Substitutions in a nanobody modelled against Clostridium thymidylate synthase ThyX

Target, thymidylate synthase ThyX: MEIRVTALTENKQVMNRCRVTVWKDSLEKEPSIQFMEDIYKAEHSPIRDKWFSIEIRNVKSWVATHFVRHSIGYTPYVSTQRNDRIDYEGSRDDRKQGELVNMDITLNAQAFINVSKRRLCGQAHVEAQKLWNLVLAELRKIDEPLFNNCVPECIYRGFCPEKYPCNDGKGRCNTKAYKDWRKRYIGNRPQIIIE

Starting nanobody (numbered sequentially, not by an antibody scheme): QVQLQESGGGLVQPGGSLRLSCAASGFTFSTYSMGWFRQAPGKEREFVAASDQLLDYTNYADSVKGRFTISTDNAKNTVYLQMNSLNSGDTAVYYCAADRYFLRLGYYGEGLDYWGQGTQVTVSS

Folding the sequences together gives this model.
């Protein structure tokens, strides 16, 4: 299985969309890393103009099925297996050989944030959590500011909204890493200054 | 209670081979990602290899790719690191790690669920 994430639009374009909203002319310079961090944290509407391609090759079809629903700013494409493509009623244990599919996703930065809230939650299917973490590792290589804002719902809100928290209440929230992560994430409130 | 116990470290000549083992207990072995990290004296701990059985996925650091092979045995709840063509740059303490999120093992080393105590590998002539 191989995963590649590429940016389809540039940070400069996103900055210039922000400048339009406050009656400023476009600039030819690149925005700072801190500016991009701040607009992703605030989920400022121009981040919807930052687009990406995710390419996944040779993934098990039952893993891919978690990511096949279209939504605003999120368009998935999945190959069909040659054999028995209409109905497969076998158990997941019968999928030891597993059909392999290819999947492409075109999505914007807002969709990255929204999918992350759901797919990084400990209540999500384990395979979905794992695949999305692989995608985010590739995203980090090209857009670390966006990666820092792709967090599970409990980090995003500052608390777990679920009736039954993950791992029977002994979940990740009690680890030093999650406490530190929540503290960093919640403790910052950006004020976006468009120059 | 979760335990990870490494074994198979030792002294080996350059060009030699060694197989590390990590026996795991206290969690559902097949649903966790397993990985190997190493730390040389005076250096930061670095990623070596990771495996996820659920995704049928493996990943290697560039420095060990083609020389090292990670594998698993579910019957023994054990992950292995086969190390071939060893050189002096491979001298380090090797740590086994387990995490539910595969790629935090691979890229970040932050917030990993469990760590072993380490086994020394020394490559010298």
């Amino acid at each position: 299985m191989e995963i590649r994430v590429t940016a389809l639009t540039e940070n400069k374009q996103v900055m210039n969309r922000c400048r339009v909203t406050v009656w400023k002319d476009s600039l030819e310079k690149e925005p700072s890393i801190q500016f991009m961090e701040d607009i992703y944290k605030a989920e400022h509407s121009p981040i919807r103009d930052k687009w990406f391609s995710i390419e996944i090759r040779n993934v098990k079809s039952w893993v891919a099925t978690h990511f096949v629903r279209h939504s605003i700013g999120y368009t998935p494409y999945v190959s069909t297996q040659r054999n028995d493509r209409i109905d497969y009623e076998g158990s997941r244990d019968d999928r030891k050989q597993g059909e392999l599919v290819n999947m492409d996703i075109t999505l914007n930065a807002q969709a990255f944030i929204n999918v992350s809230k759901r797919r990084l939650c400990g209540q999500a299917h384990v395979e979905a959590q794992k695949l999305w973490n692989l995608v985010l590792a590739e995203l980090r290589k090209i857009d670390e500011p966006l990666f820092n804002n792709c967090v599970p719902e409990c980090i995003y809100r500052g608390f777990c909204p679920e009736k039954y928290p993950c791992n029977d209440g002994k979940g990740r929230c009690n680890t030093k890493a999650y406490k530190d992560w929540r503290k960093r994430y919640i403790g910052n409130r950006p004020q976006i200054i468009i120059e | 209670q979760v335990q990870l116990q490494e074994s198979g470290g030792g002294l080996v000549q350059p060009g030699g081979s060694l197989r590390l083992s990590c026996a795991a207990s206290g969690f559902t072995f097949s649903t966790y990602s397993m990985g190997w990290f190493r730390q040389a004296p005076g250096k930061e701990r670095e990623f070596v290899a990771a495996s996820d059985q659920l995704l049928d996925y493996t990943n290697y650091a560039d420095s060990v790719k083609g020389r090292f092979t990670i594998s698993t045995d579910n019957a023994k709840n054990t992950v292995y690191l086969q190390m071939n063509s060893l050189n002096s740059g491979d001298t380090a303490v090797y740590y086994c790690a387990a995490d539910r999120y595969f790629l935090r093992l691979g890229y970040y080393g932050e917030g990993l669920d469990y760590w072993g105590q380490g086994t020394q590998v020394t490559v010298s002539s």

All structures and binding effects described here were computed, and none should be taken as an experimental observation.

The first candidate, L105F+E110Q, altered two CDR3 residues that had no stable contact with the target. If tested, it was expected to finish far behind the starting design, which remained the current lead. No reliable binding pose emerged, and the original contacts offered no explanation.

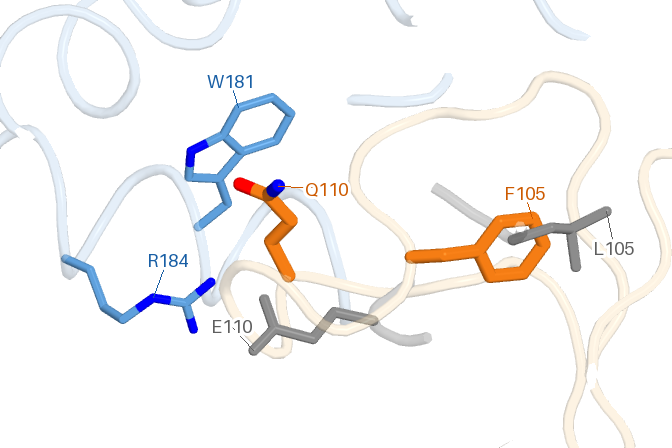
L105F+E110Q with target W181 and R184; close-ups show old side chains in gray, new ones in orange and target residues in blue. Throughout, dashed lines are the polar contacts of just the one model drawn; only those that persist from model to model count as bonds in the text.

In Y32R+Y107F, Y32 of CDR1 had grazed target K130, and Y107 of CDR3 had packed against target A137. In silico, the pair lowered affinity sharply. The binder could not be placed reliably; a positive charge near K130 may have been unfavorable.

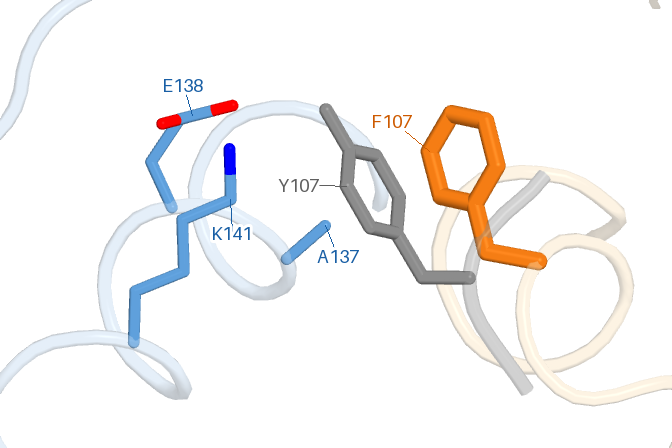
Y107F overlaid on the earlier pose, with target A137, E138 and K141.

L54M+L103A replaced a CDR2 leucine lying against target W62 and E127 and a CDR3 leucine against target N133 and A137. The substitutions reduced predicted affinity. The pose was uncertain, though alanine would plausibly cover less of the target helix.

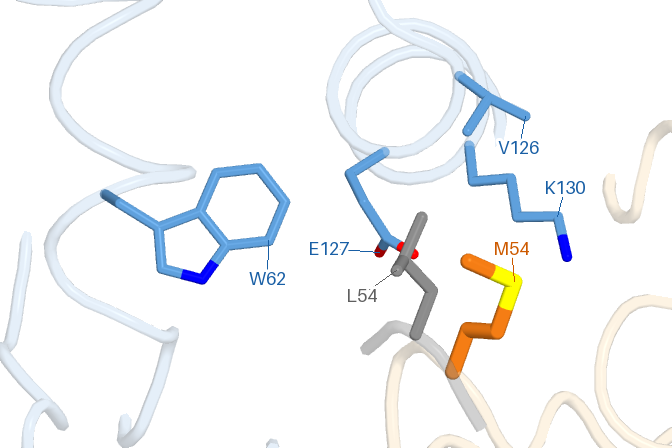
L54M with target W62, V126, E127 and K130.

Y32F+Y57I+R100S spanned all three loops. Y32 had brushed target K130, Y57 had rested on target M1 and L134, and R100 had skimmed target V126 and K130. In terms of modelled binding, this was a large step backward. Without a dependable pose, no single substitution could be blamed.

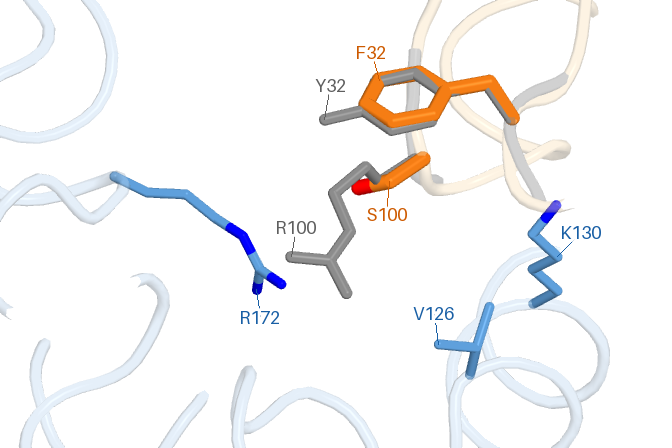
R100S+Y32F overlaid on the earlier pose, with target V126, K130 and R172.

In T31S+L103I+G111W, T31 had formed a backbone hydrogen bond to target K130, L103 had packed on target N133 and A137, and G111 had grazed target A177. After these changes, the binder showed a large predicted loss in affinity. No convincing complex was obtained, perhaps because tryptophan needed more room than the glycine site offered.

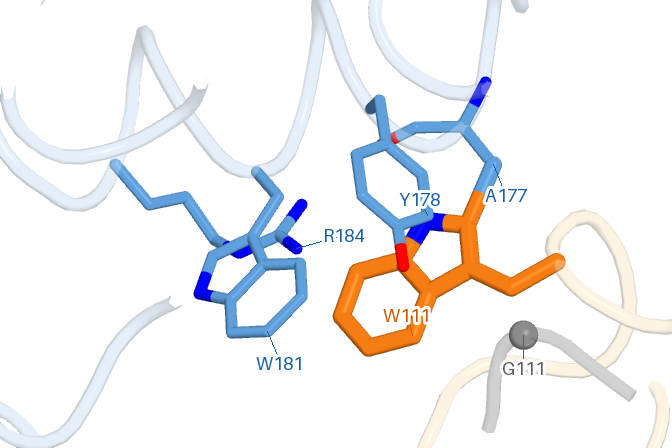
G111W with target A177, Y178, W181 and R184.

Y57H+L103I+R104S changed the residues lying against target M1 and L134, N133 and A137, and W181, respectively. The candidate was expected to fall well behind the current lead. Its pose was unresolved, but smaller side chains at 57 and 104 may have given up useful packing.

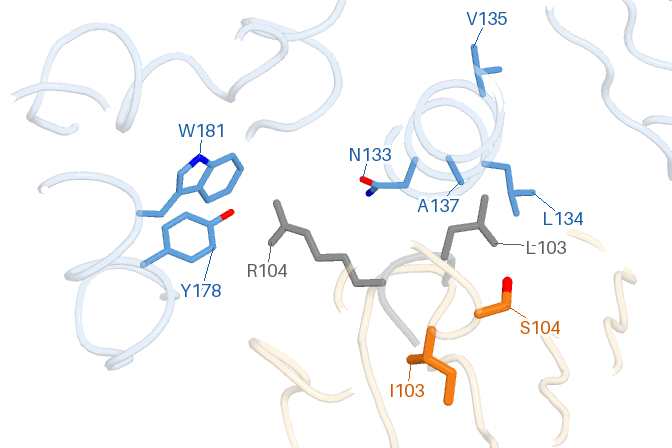
L103I+R104S overlaid on the earlier pose, with target N133, L134, A137 and W181.

F102G+L103F+L105F redistributed the aromatic rings of CDR3. F102 had packed on target L134 and L103 on target N133 and A137, while L105 had no lasting contact. In silico, the combination raised affinity, and it became the current lead. G102 and F103 touched the target only lightly and F105 made no steady contact, but binder Y101 gained a backbone hydrogen bond to target N133. Glycine may have let the loop settle against the helix, although its effect was not isolated.

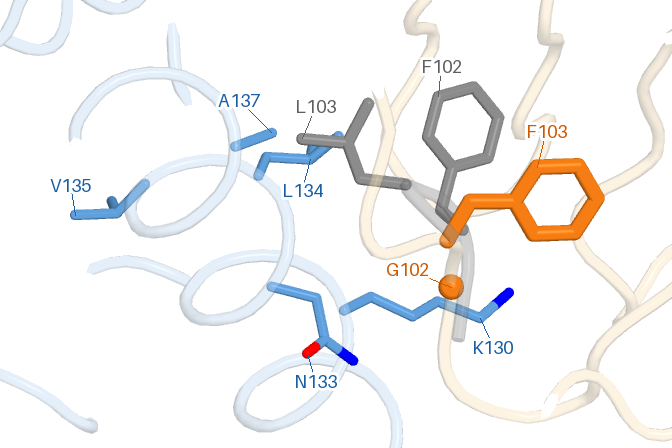
L103F+F102G with target K130, N133, L134 and A137.

In Y101F+G102N+G111L, Y101 had packed on target V126, Q129 and R172 and bonded to N133. G102 had grazed target K130 and N133, and G111 target A177. The substitutions greatly reduced predicted affinity. N102 hydrogen-bonded to the target K130 backbone, and L111 packed on target A177, Y178 and W181. However, F101 lost the V126 and N133 contacts, and binder Y108 left target R140, suggesting that the added contacts came at the expense of better ones.

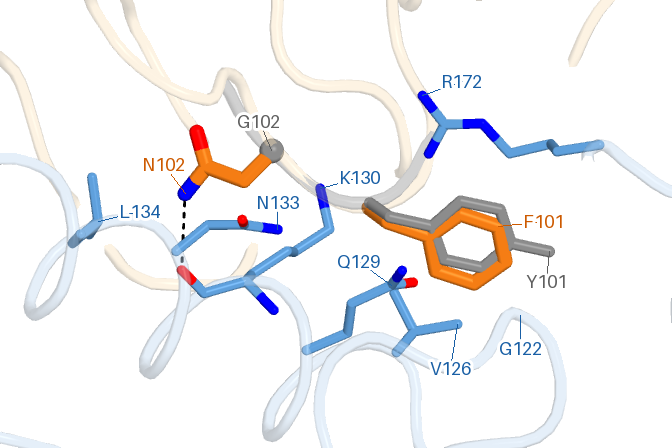
Y101F+G102N with target V126, Q129, K130, N133, L134 and R172.

R104M+E110Q removed two CDR3 charges. In the current lead, R104 had packed on target N133, F147 and W181 and hydrogen-bonded to the C150 backbone, while E110 had formed a salt bridge with target R184. For modelled binding this was an improvement, and it was carried forward. The pose shifted, leaving M104 without a stable contact and Q110 hydrogen-bonded to R184. Binder F103 now packed on target N133 and W181, and binder L55 on target L134, so removing the arginine may have freed space for the ring. Both L105F and E110Q from the first candidate were now in the current lead, indicating that their effect depended on neighboring residues.

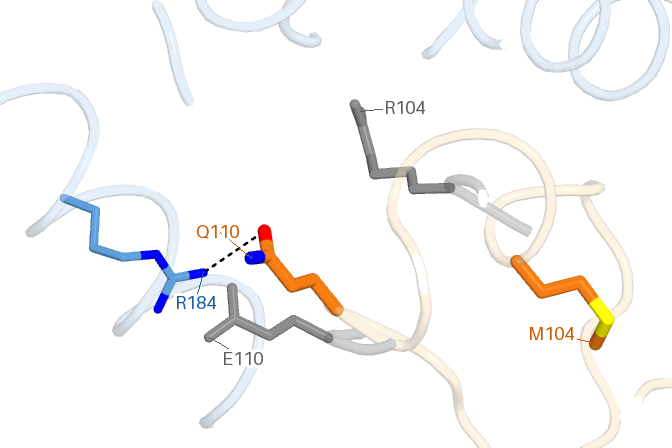
R104M+E110Q with target R184, the previous binder overlaid on the new pose.

In Y57F+G102Y, Y57 had packed on target M1 and L134 and hydrogen-bonded to E138, while G102 had lightly touched target K130 and N133. After the change, computed affinity fell steeply. F57 kept the packing but lacked the hydroxyl for E138, and Y102 only grazed N133. Binder F105 lost target L134 and Q110 lost target R184, possibly because bulk at 102 displaced the loop.

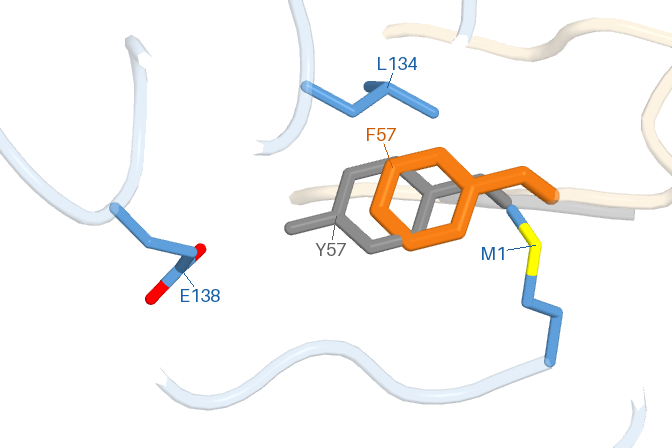
Y57F with target M1, L134 and E138.

Y32D+D52W+F105L replaced Y32, which had brushed target K130, D52, which had formed a salt bridge with it, and F105, which had packed on target L134. The candidate was predicted to trail the current lead by a wide margin. No credible pose was found; depriving K130 of its charge partner at 52 was one likely cost.

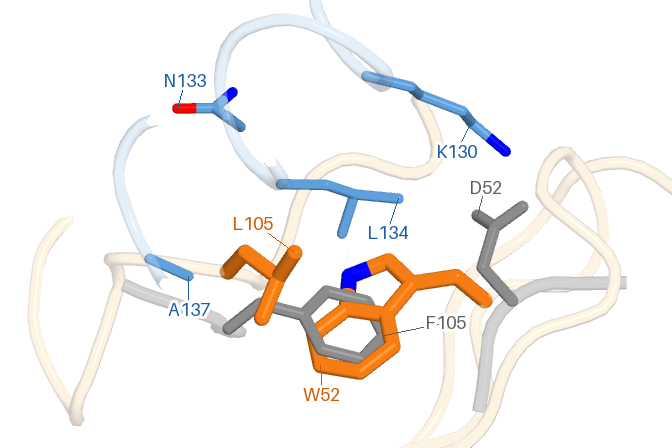
D52W+F105L overlaid on the earlier pose, with target K130, N133, L134 and A137.

L54S+M104R+Q110E combined a CDR2 change with two reversions. L54 had packed on target E127 and K130 and made a backbone hydrogen bond to K60, M104 had no steady contact, and Q110 had bonded to target R184. In silico, affinity dropped markedly. S54 added hydrogen bonds to E127 and K130, but E110 lost R184. R104 returned to target F147, C150 and W181 while binder F103 lost its packing on target N133 and W181, consistent with the two side chains competing for one surface.

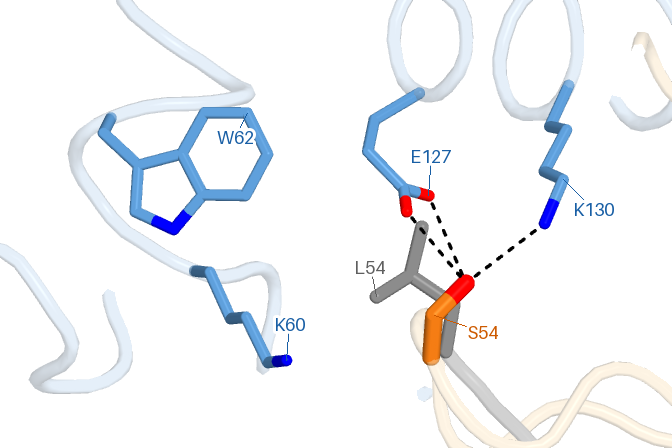
L54S with target K60, W62, E127 and K130.

In T31L+Y101M, T31 had made a backbone hydrogen bond to target K130, and Y101 had engaged target V126, Q129, N133 and R172. The substitutions strongly reduced predicted affinity. L31 kept its bond, but M101 retained only Q129 and R172, and binder F103 lost its packing as the pose shifted. A flexible methionine probably anchored CDR3 less well than tyrosine.

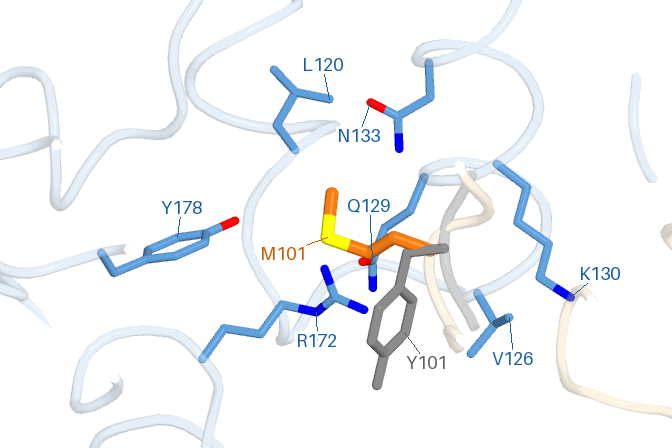
Y101M with target V126, Q129, K130, N133 and R172.

L54K+Y101R placed positive charges where L54 had met target K60, E127 and K130 and Y101 had met target V126, Q129, N133 and R172. For predicted binding, it was a major setback. The model gave no trustworthy pose, and repulsion from K130 and R172 was a plausible cause.

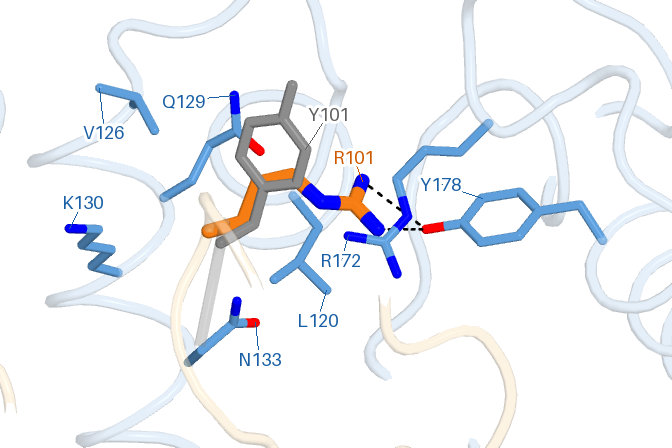
Y101R with target V126, Q129, K130, N133 and R172.

In L55I+G102D, L55 had packed on target M1, V63, K130, L131 and L134, and G102 had skimmed target K130 and N133. After these substitutions, the binder showed a large loss in computed affinity. Its placement was uncertain, but the result fitted the earlier losses in candidates that gave G102 a side chain.

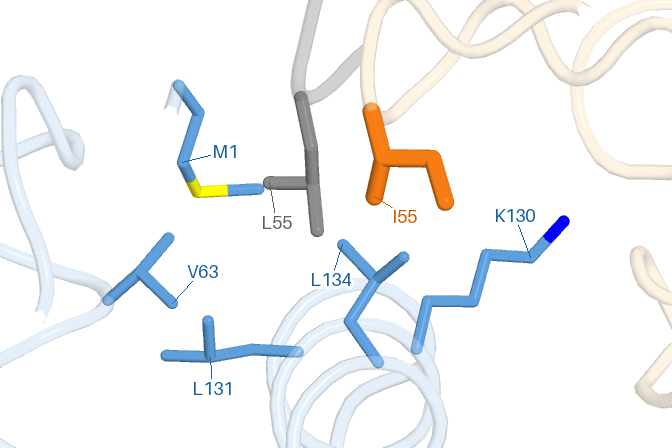
L55I with target M1, V63, K130, L131 and L134.

L54T+L55I changed adjacent CDR2 residues. L54 had contacted target K60, E127 and K130, and L55 the largely hydrophobic patch around target M1 and L134. The candidate was expected to finish ahead of the current lead, and replaced it. T54 hydrogen-bonded to target K130, I55 kept M1, K130 and L134, and binder Y101 gained a backbone-to-backbone hydrogen bond with K130. Better polar contact with this lysine may have outweighed the reduced packing. Isoleucine was evidently acceptable here, pointing to G102D as the likelier cause of the preceding loss.

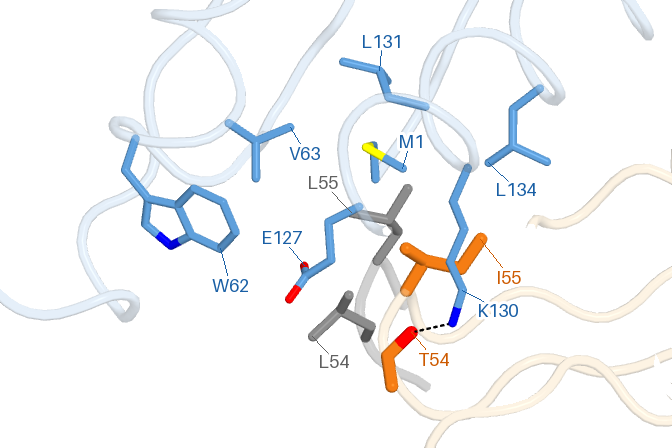
L55I+L54T with target M1, W62, V63, E127, K130, L131 and L134.

This was the best design overall, carrying L54T+L55I+F102G+L103F+R104M+L105F+E110Q. It had a confidently modelled interface and was predicted to bind far better than the starting nanobody.

Final nanobody: QVQLQESGGGLVQPGGSLRLSCAASGFTFSTYSMGWFRQAPGKEREFVAASDQTIDYTNYADSVKGRFTISTDNAKNTVYLQMNSLNSGDTAVYYCAADRYGFMFGYYGQGLDYWGQGTQVTVSS

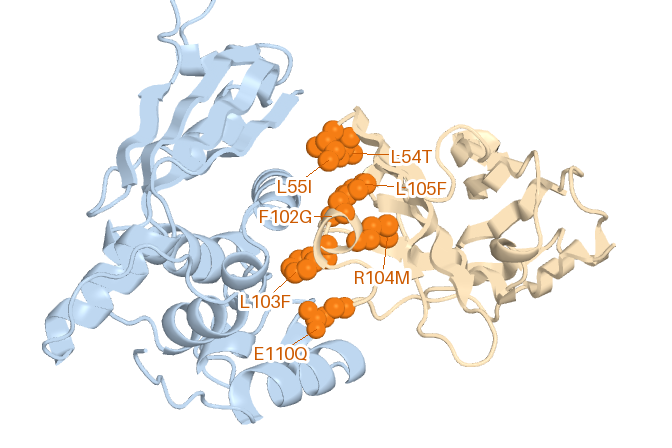
The final complex, with the target in pale blue, the binder in pale orange and side chains that differ from the start as orange spheres.

Overall, the predictions favored a binder that surrounded target K130 with polar partners: a carboxylate at 52, a threonine at 54 and backbone hydrogen bonds from 31 and 101. Target L134 was best covered by hydrophobic side chains, here binder I55, Y57 and F105. Tyrosine was preferred at 101, against target V126, Q129 and R172, with glycine beside it at 102. Aromatic rings at 103 and 107 suited the surface around target L120 and W181, while binder Y108 packed on target R140, Q110 hydrogen-bonded to target R184 and D113 to target T175.

The predictions disfavored candidates that replaced D52, Y57 or Y101, restored a side chain at 102, returned arginine to 104 beside F103, or added positive charge near target K130 and R172. Because substitutions were always made in combination, these preferences remained inferences, and new contacts alone did not guarantee better predicted binding.